# Mutating a minibinder against a bacterial tRNA methyltransferase

The target is tRNA (guanine-N(1)-)-methyltransferase from Xanthomonas axonopodis pv. citri.

Target sequence: MRIDVISLFPEFIAQCAAFGVVGRAQERGLLELQGWNPREHAQGNYRRVDDRPFGGGPGMVMLIEPLRACLDAVQAADARPAPVIYLSPQGRPLTQVLARELAQLPRMVLVCGRYEGVDERFLAQAVDMEISIGDYVLSGGELGAAVVVDVVARLQDGVLNDAESAAQDSFEGPQGLLDCPHYSHPATHAWGDVPDVLRSGNHAAIARWRRKQSLGRTWLRRPDLLDEAGLEKNDRRLLDEFRRELAPGDEK

Starting binder: MEKKKEEEKALKDAIEYLEFLIKFLLDEIEEAKDKGDDYEEKILKRRLNRKLKYFEEYLEKEKKNQ

All structures and binding effects described here are computed predictions, and none has been measured.

## 1. Positions 25, 39 and 46

The first candidate mutates leucine 25 to lysine in the binder's first helix, plus tyrosine 39 to glutamine and arginine 46 to tryptophan in its second. Of the two, this candidate and its parent sequence (the best design so far), the parent is the better predicted binder by far.

In the parent, Tyr39 hydrogen-bonds to target Glu120, while Leu25 and Arg46 only graze target Asp128 and Gln125, respectively. The candidate cannot be placed reliably on the target, so its contacts cannot explain the loss.

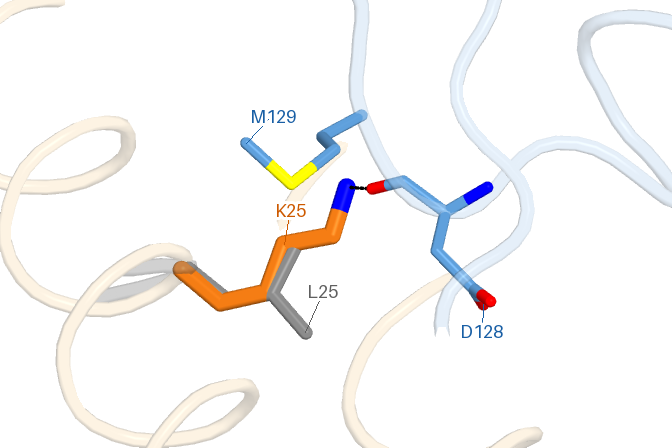
Leucine 25 to lysine, with the old side chain gray, the new one orange, and target Asp128 and Met129 blue. Dashes in these pictures mark polar contacts in a single prediction; a bond that most other predictions lack is treated as absent in the text.

## 2. Positions 13 and 39

After mutating aspartate 13 to glutamate in the first helix and tyrosine 39 to arginine, the target is predicted to be bound less well than by the parent sequence.

Binder position 13 stays marginal, brushing target Arg80 and Pro81 instead of Pro81 and Pro106. The new Arg39 hardly reaches target Glu120 despite their opposite charges, so losing the tyrosine's hydrogen bond is a plausible cost.

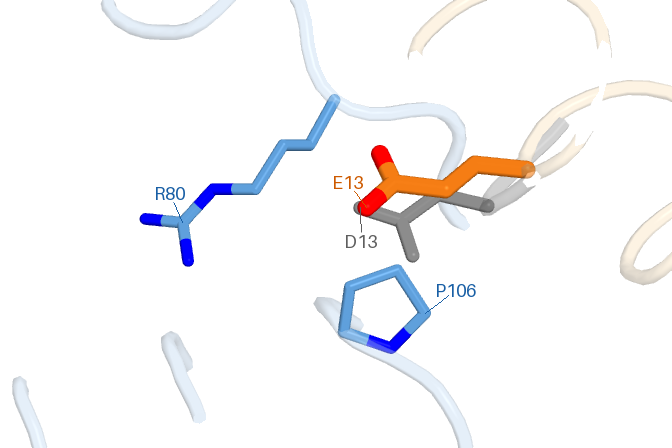
Aspartate 13 to glutamate, with target Arg80 and Pro106.

## 3. Positions 11, 20 and 43

With leucine 11 to threonine, phenylalanine 20 to leucine and isoleucine 43 to valine, modelled binding is weaker than in the parent sequence.

In the binder's first helix, Leu11 has no lasting partner, but Phe20 nestles among target Leu98, Glu101, Leu102, Leu105 and Met129. In the second, Ile43 rests on target Ala124. Smaller side chains may fill these mostly hydrophobic sites less well, though the candidate yields no dependable pose to check.

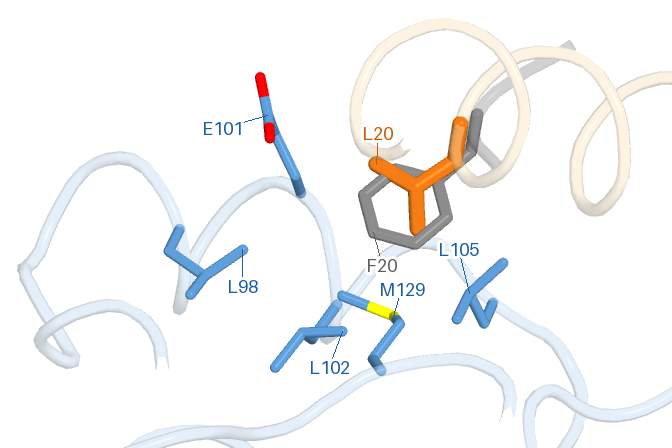
Phenylalanine 20 to leucine, with target Leu98, Glu101, Leu102, Leu105 and Met129.

## 4. Positions 16 and 17

Next come glutamate 16 to phenylalanine and tyrosine 17 to methionine, both in the first helix. Between parent and candidate, the better predicted binder is the candidate, which becomes the parent sequence.

Glu16 has no steady partner, whereas Phe16 lies against target Gln104 and Leu105. Met17 keeps the tyrosine's contacts with target Pro81, Ala82, Pro83 and Leu105. Extra buried nonpolar surface could explain the gain, but neither mutation is tested alone.

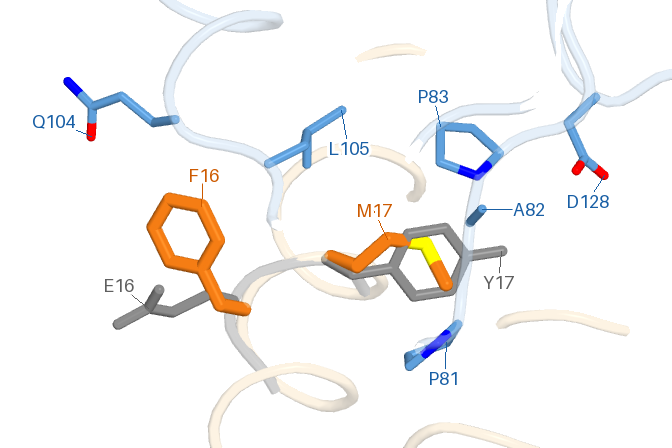
Tyrosine 17 to methionine and glutamate 16 to phenylalanine, with target Pro81, Ala82, Pro83, Gln104 and Leu105.

## 5. Positions 31 and 39

Following glutamate 31 to tyrosine and tyrosine 39 to arginine, the target is expected to be bound far worse than by the parent sequence.

The first helix loses its salt bridge from Glu31 to target Arg92, and uncharged Tyr31 finds no replacement. Arg39 now forms a salt bridge with target Glu120, replacing the tyrosine's hydrogen bond and packing. A new charge pair evidently does not guarantee a gain.

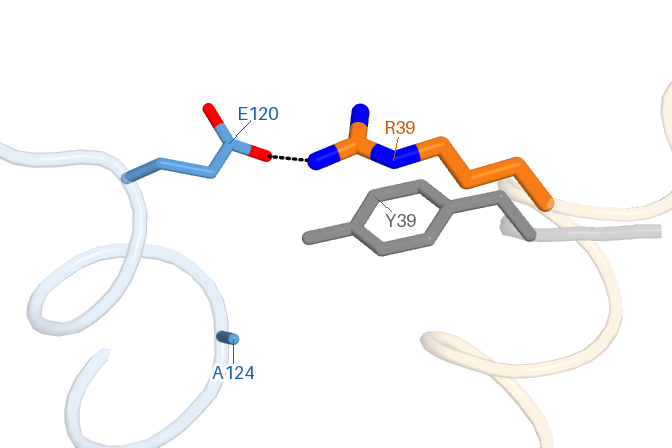
Tyrosine 39 to arginine, with target Glu120 and Ala124.

## 6. Positions 13, 20 and 51

In the candidate with aspartate 13 to methionine, phenylalanine 20 to asparagine and lysine 51 to tyrosine, computed binding is far weaker than in the parent sequence.

The parent's Asp13 leans on target Pro106, and its second-helix Lys51 forms a salt bridge with target Asp128. Tyrosine cannot supply that charge, and polar asparagine seems ill suited to Phe20's greasy site. Both explanations are tentative, since the candidate's placement is uncertain.

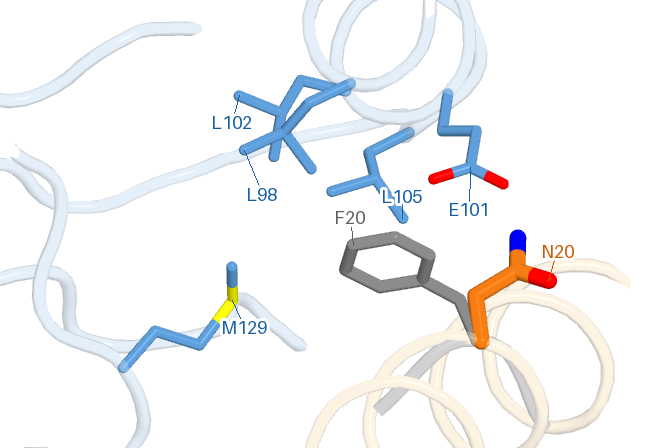
Phenylalanine 20 to asparagine, overlaid on the parent's pose, with target Leu98, Glu101, Leu102, Leu105 and Met129.

## 7. Positions 13, 24 and 47

This candidate carries aspartate 13 to glutamine, phenylalanine 24 to tryptophan and arginine 47 to lysine. It is the better predicted binder of the pair and becomes the parent sequence.

In the first helix, Gln13 still touches target Pro106, and the larger Trp24 ring reaches target Leu98 as well as Arg92 and Met129. In the second, Lys47 keeps the hydrogen bonds to the backbone of target Leu123 and Val127, while its packing shifts from target Val127 and Asp128 to Ala124. The credit cannot be divided, but the gain comes despite binder Glu31 losing its salt bridge to target Arg92.

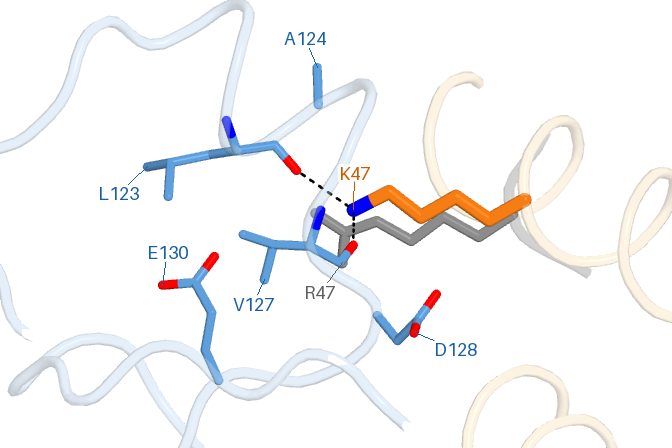
Arginine 47 to lysine, with target Leu123, Ala124, Val127 and Asp128.

## 8. Positions 16 and 39

After phenylalanine 16 to methionine and tyrosine 39 to phenylalanine, the target is predicted to be held less tightly than by the parent sequence.

Met16 only skims target Gln104 and Pro106, giving up the ring's packing against target Gln104 and Leu105. Phe39 lacks the hydroxyl that bonds to target Glu120 and makes no lasting contact. Either loss could matter.

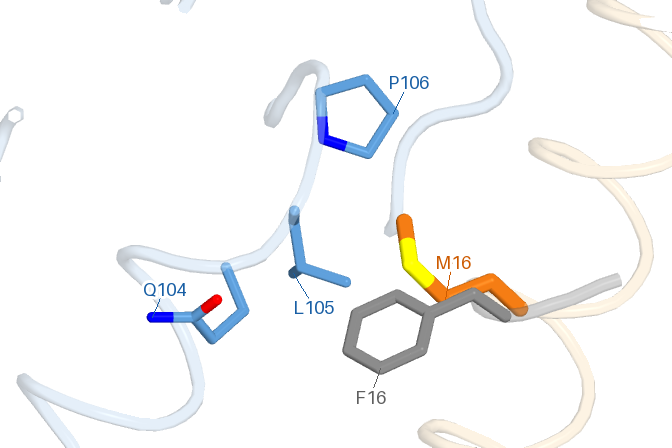
Phenylalanine 16 to methionine, with target Gln104, Leu105 and Pro106.

## 9. Positions 14 and 39

With alanine 14 to valine in the first helix and tyrosine 39 to histidine, modelled binding is weaker than in the parent sequence.

Val14 sits on target Pro81 just as alanine does. His39 loses the hydrogen bond to target Glu120, perhaps because it is shorter than tyrosine. That is the more visible cause, though valine's bulk may contribute.

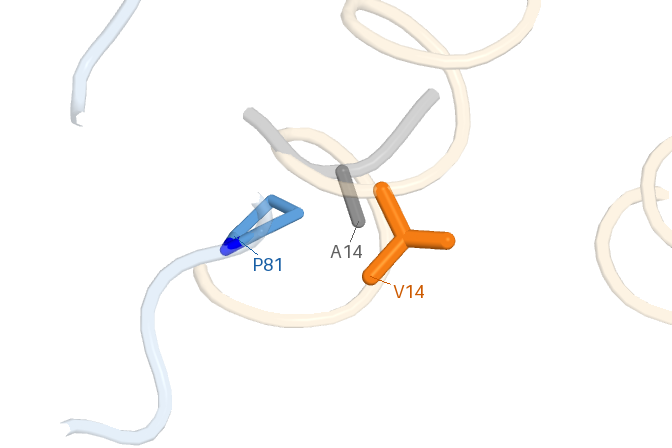
Alanine 14 to valine, with target Pro81.

## 10. Positions 10, 20 and 23

The first helix takes alanine 10 to leucine, phenylalanine 20 to methionine and lysine 23 to arginine. Of parent and candidate, the candidate is predicted to bind better, and it becomes the parent sequence.

Leu10 reaches target loop residues Ala79 and Arg80, which the short alanine does not engage. Met20 keeps only target Leu105 from the ring's broader patch, and binder position 23 has no steady contact either way. The added loop packing may outweigh the narrower contact at position 20, but no mutation is isolated.

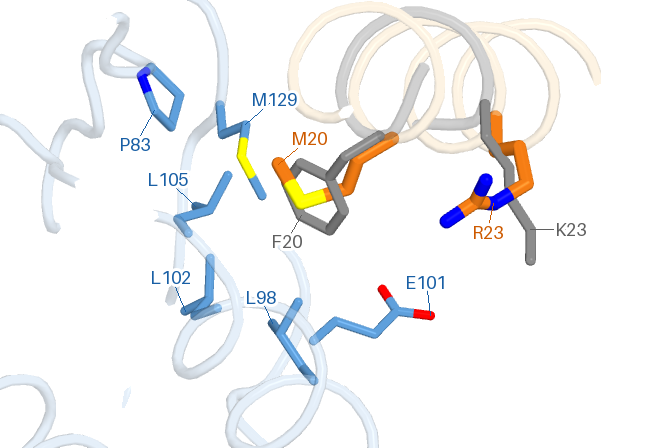
Phenylalanine 20 to methionine and lysine 23 to arginine, with target Glu101, Leu102, Leu105 and Met129.

## 11. Positions 19, 25 and 43

Following glutamate 19 to arginine, leucine 25 to histidine and isoleucine 43 to valine, the target is expected to be bound about as well as by the parent sequence, which is kept.

First-helix position 19 stays out of contact, His25 grazes target Asp128 as leucine does, and Val43 still covers target Ala124. Elsewhere, Arg23 gains a salt bridge to target Glu101 and Tyr39 settles against target Glu120, while Glu28 loses its bridge to target Arg92. These shifts may cancel.

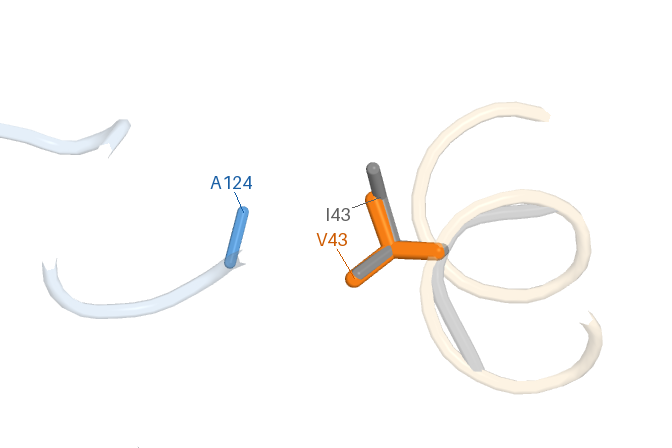
Isoleucine 43 to valine, with target Ala124.

## 12. Positions 25 and 29

In the candidate with leucine 25 to histidine and isoleucine 29 to threonine, computed binding is far weaker than in the parent sequence.

New hydrogen bonds join His25 to the backbone of target Asp128, Trp24 to target Arg92 through a backbone group, and Arg50 to target Gln125. However, Tyr39 loses its bond to target Glu120, and Gln13 leaves target Pro81. Binder position 29 has no steady contact in either form. Since His25 is tolerated in candidate 11, threonine may be unsettling the first helix or the binder's core.

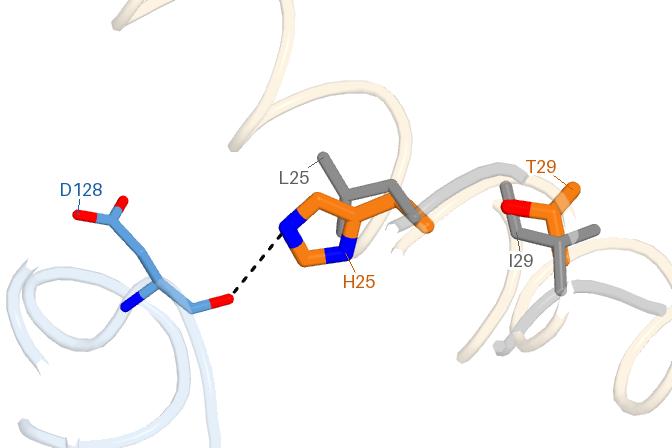
Leucine 25 to histidine and isoleucine 29 to threonine, with target Asp128.

## 13. Positions 10, 13 and 47

Here the mutations are leucine 10 to histidine, glutamine 13 to arginine and lysine 47 to arginine. Of the two designs, the parent sequence is much the better predicted binder.

The more polar His10 merely brushes target Ala79 and Pro81. Arg13 retains target Pro81 and Pro106, and Arg47 keeps the backbone hydrogen bonds but leaves target Ala124. Poorer packing at binder positions 10 and 47 may be responsible, even though Arg23 gains a salt bridge to target Glu101.

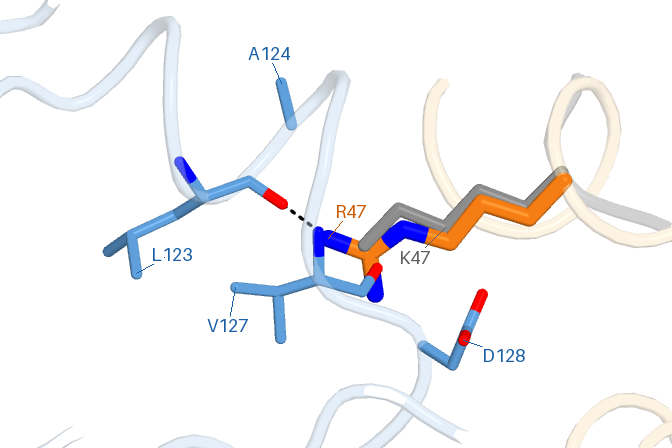
Lysine 47 to arginine, with target Leu123, Ala124, Val127 and Asp128.

## 14. Positions 17, 25 and 39

After methionine 17 to leucine, leucine 25 to tryptophan and tyrosine 39 to arginine, the target is predicted to be bound far less well than by the parent sequence.

Leu17 keeps methionine's partners. Trp25 presses on target Asp128 and bonds to its backbone, and Trp24 gains a backbone hydrogen bond with target Arg92. Yet Arg39 loses target Glu120, Leu21 leaves target Pro83, Ile43 leaves target Ala124, and Glu28's salt bridge breaks. Such scattered losses suggest that the binder shifts, possibly to accommodate Trp25.

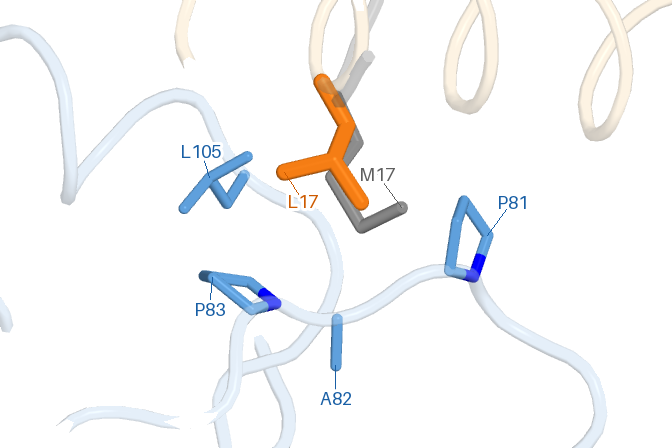
Methionine 17 to leucine, with target Pro81, Ala82, Pro83 and Leu105.

## 15. Positions 25, 43 and 58

With leucine 25 to histidine, isoleucine 43 to valine and tyrosine 58 to asparagine, modelled binding is about as strong as in the parent sequence, which stays.

His25 remains at the fringe of target Asp128, Val43 preserves the contact with target Ala124, and second-helix position 58 stays off the interface. Tyr39 adds packing against target Glu120, while Glu28 again loses its salt bridge. Valine appears large enough for position 43.

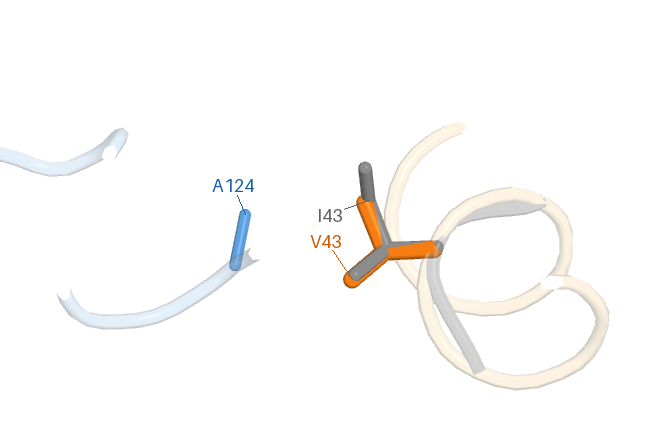
Isoleucine 43 to valine, beside target Ala124.

## 16. Positions 25 and 56

Following leucine 25 to histidine and glutamate 56 to alanine, the target is expected to be bound about equally well, so the parent sequence is retained.

His25, like leucine, only skims target Asp128, and second-helix position 56 has no steady partner before or after. Glu28's bridge to target Arg92 disappears with no new contact to compensate, suggesting that it contributes little.

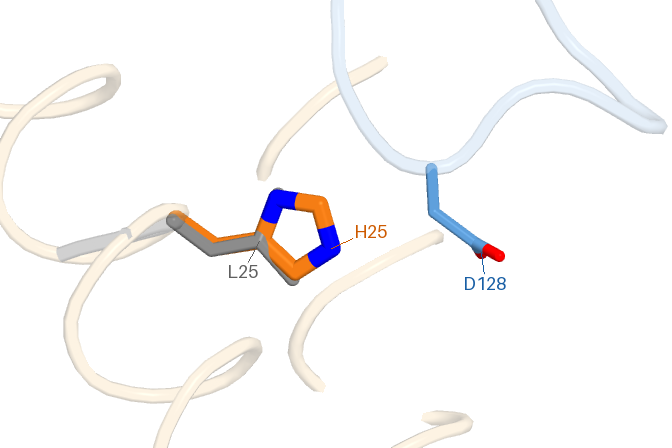
Leucine 25 to histidine, with target Asp128.

## 17. Positions 21 and 28

The first helix now takes leucine 21 to phenylalanine and glutamate 28 to isoleucine. Between this candidate and the parent sequence, predicted binding strongly favors the parent.

Leu21 fits against target Pro83, Asp128 and Met129, whereas Phe21 loses the aspartate. Ile28 still touches target Arg92 but cannot pair with its charge, and Arg23 gains a bridge to target Glu101. Because the Glu28 bridge looks dispensable elsewhere, a poor fit of the rigid ring is a reasonable, unproven suspect.

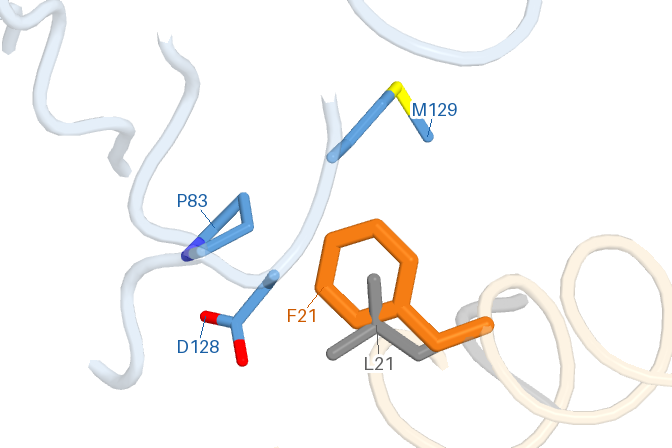
Leucine 21 to phenylalanine, with target Pro83, Asp128 and Met129.

## 18. Positions 16, 20 and 25

With phenylalanine 16 to leucine, methionine 20 to isoleucine and leucine 25 to alanine, computed binding is far weaker than in the parent sequence.

Leu16 keeps target Gln104 but loses target Leu105, which Ile20 still touches, and Ala25 falls out of contact. Binder Leu21 leaves target Pro83, and the Glu28 bridge and Tyr39 hydrogen bond vanish. New links from Arg23 to target Glu101, and from Arg50 and Lys51 to the target backbone, apparently cannot make up for these losses.

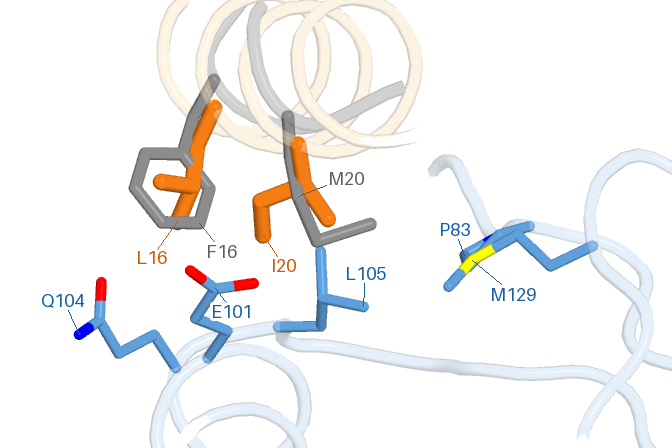
Methionine 20 to isoleucine and phenylalanine 16 to leucine, with target Pro83, Glu101, Gln104, Leu105 and Met129.

## The final design and what the target wants

Candidate 10 is the best overall, carrying the mutations of candidates 4, 7 and 10. It is predicted to bind far better than the starting binder, and its interface is modelled with confidence.

Final binder: MEKKKEEEKLLKQAIFMLEMLIRWLLDEIEEAKDKGDDYEEKILKRKLNRKLKYFEEYLEKEKKNQ

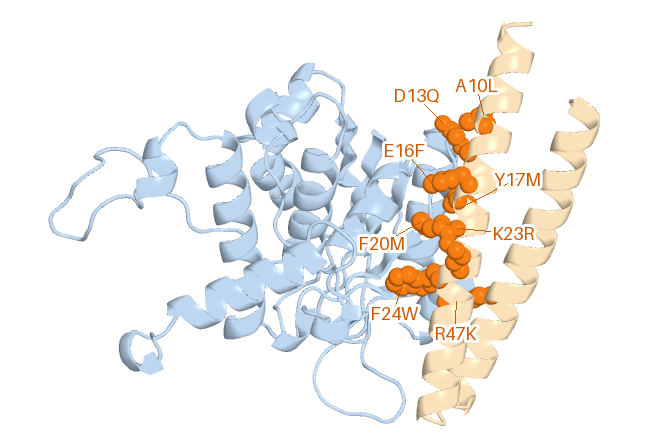
The final complex, with the target pale blue, the binder pale orange, and side chains that differ from the start as orange spheres.

On the binder's first helix, the predictions favor a long hydrophobic face. Leu10, Ala14 and Met17, joined by polar Gln13, cover the target loop from Ala79 to Pro83. Aromatic Phe16 and flexible Met20 meet target Leu105, while aliphatic Leu21 and the broad Trp24 ring meet target Met129.

On the second helix, they favor well-placed polar groups: a tyrosine hydroxyl at 39 for target Glu120, lysine at 47 for the backbone of target Leu123 and Val127, and a positive charge at 51 for target Asp128. Isoleucine or valine at 43 covers target Ala124.

Because the mutations come in groups, the warnings are inferences. The predictions disfavor replacing binder Tyr39, removing the ring at 16, adding one at 21, or putting polar side chains at 10, 20 or 29. They also favor keeping the existing packing and the Tyr39 hydrogen bond over trading them for new polar contacts at the rim.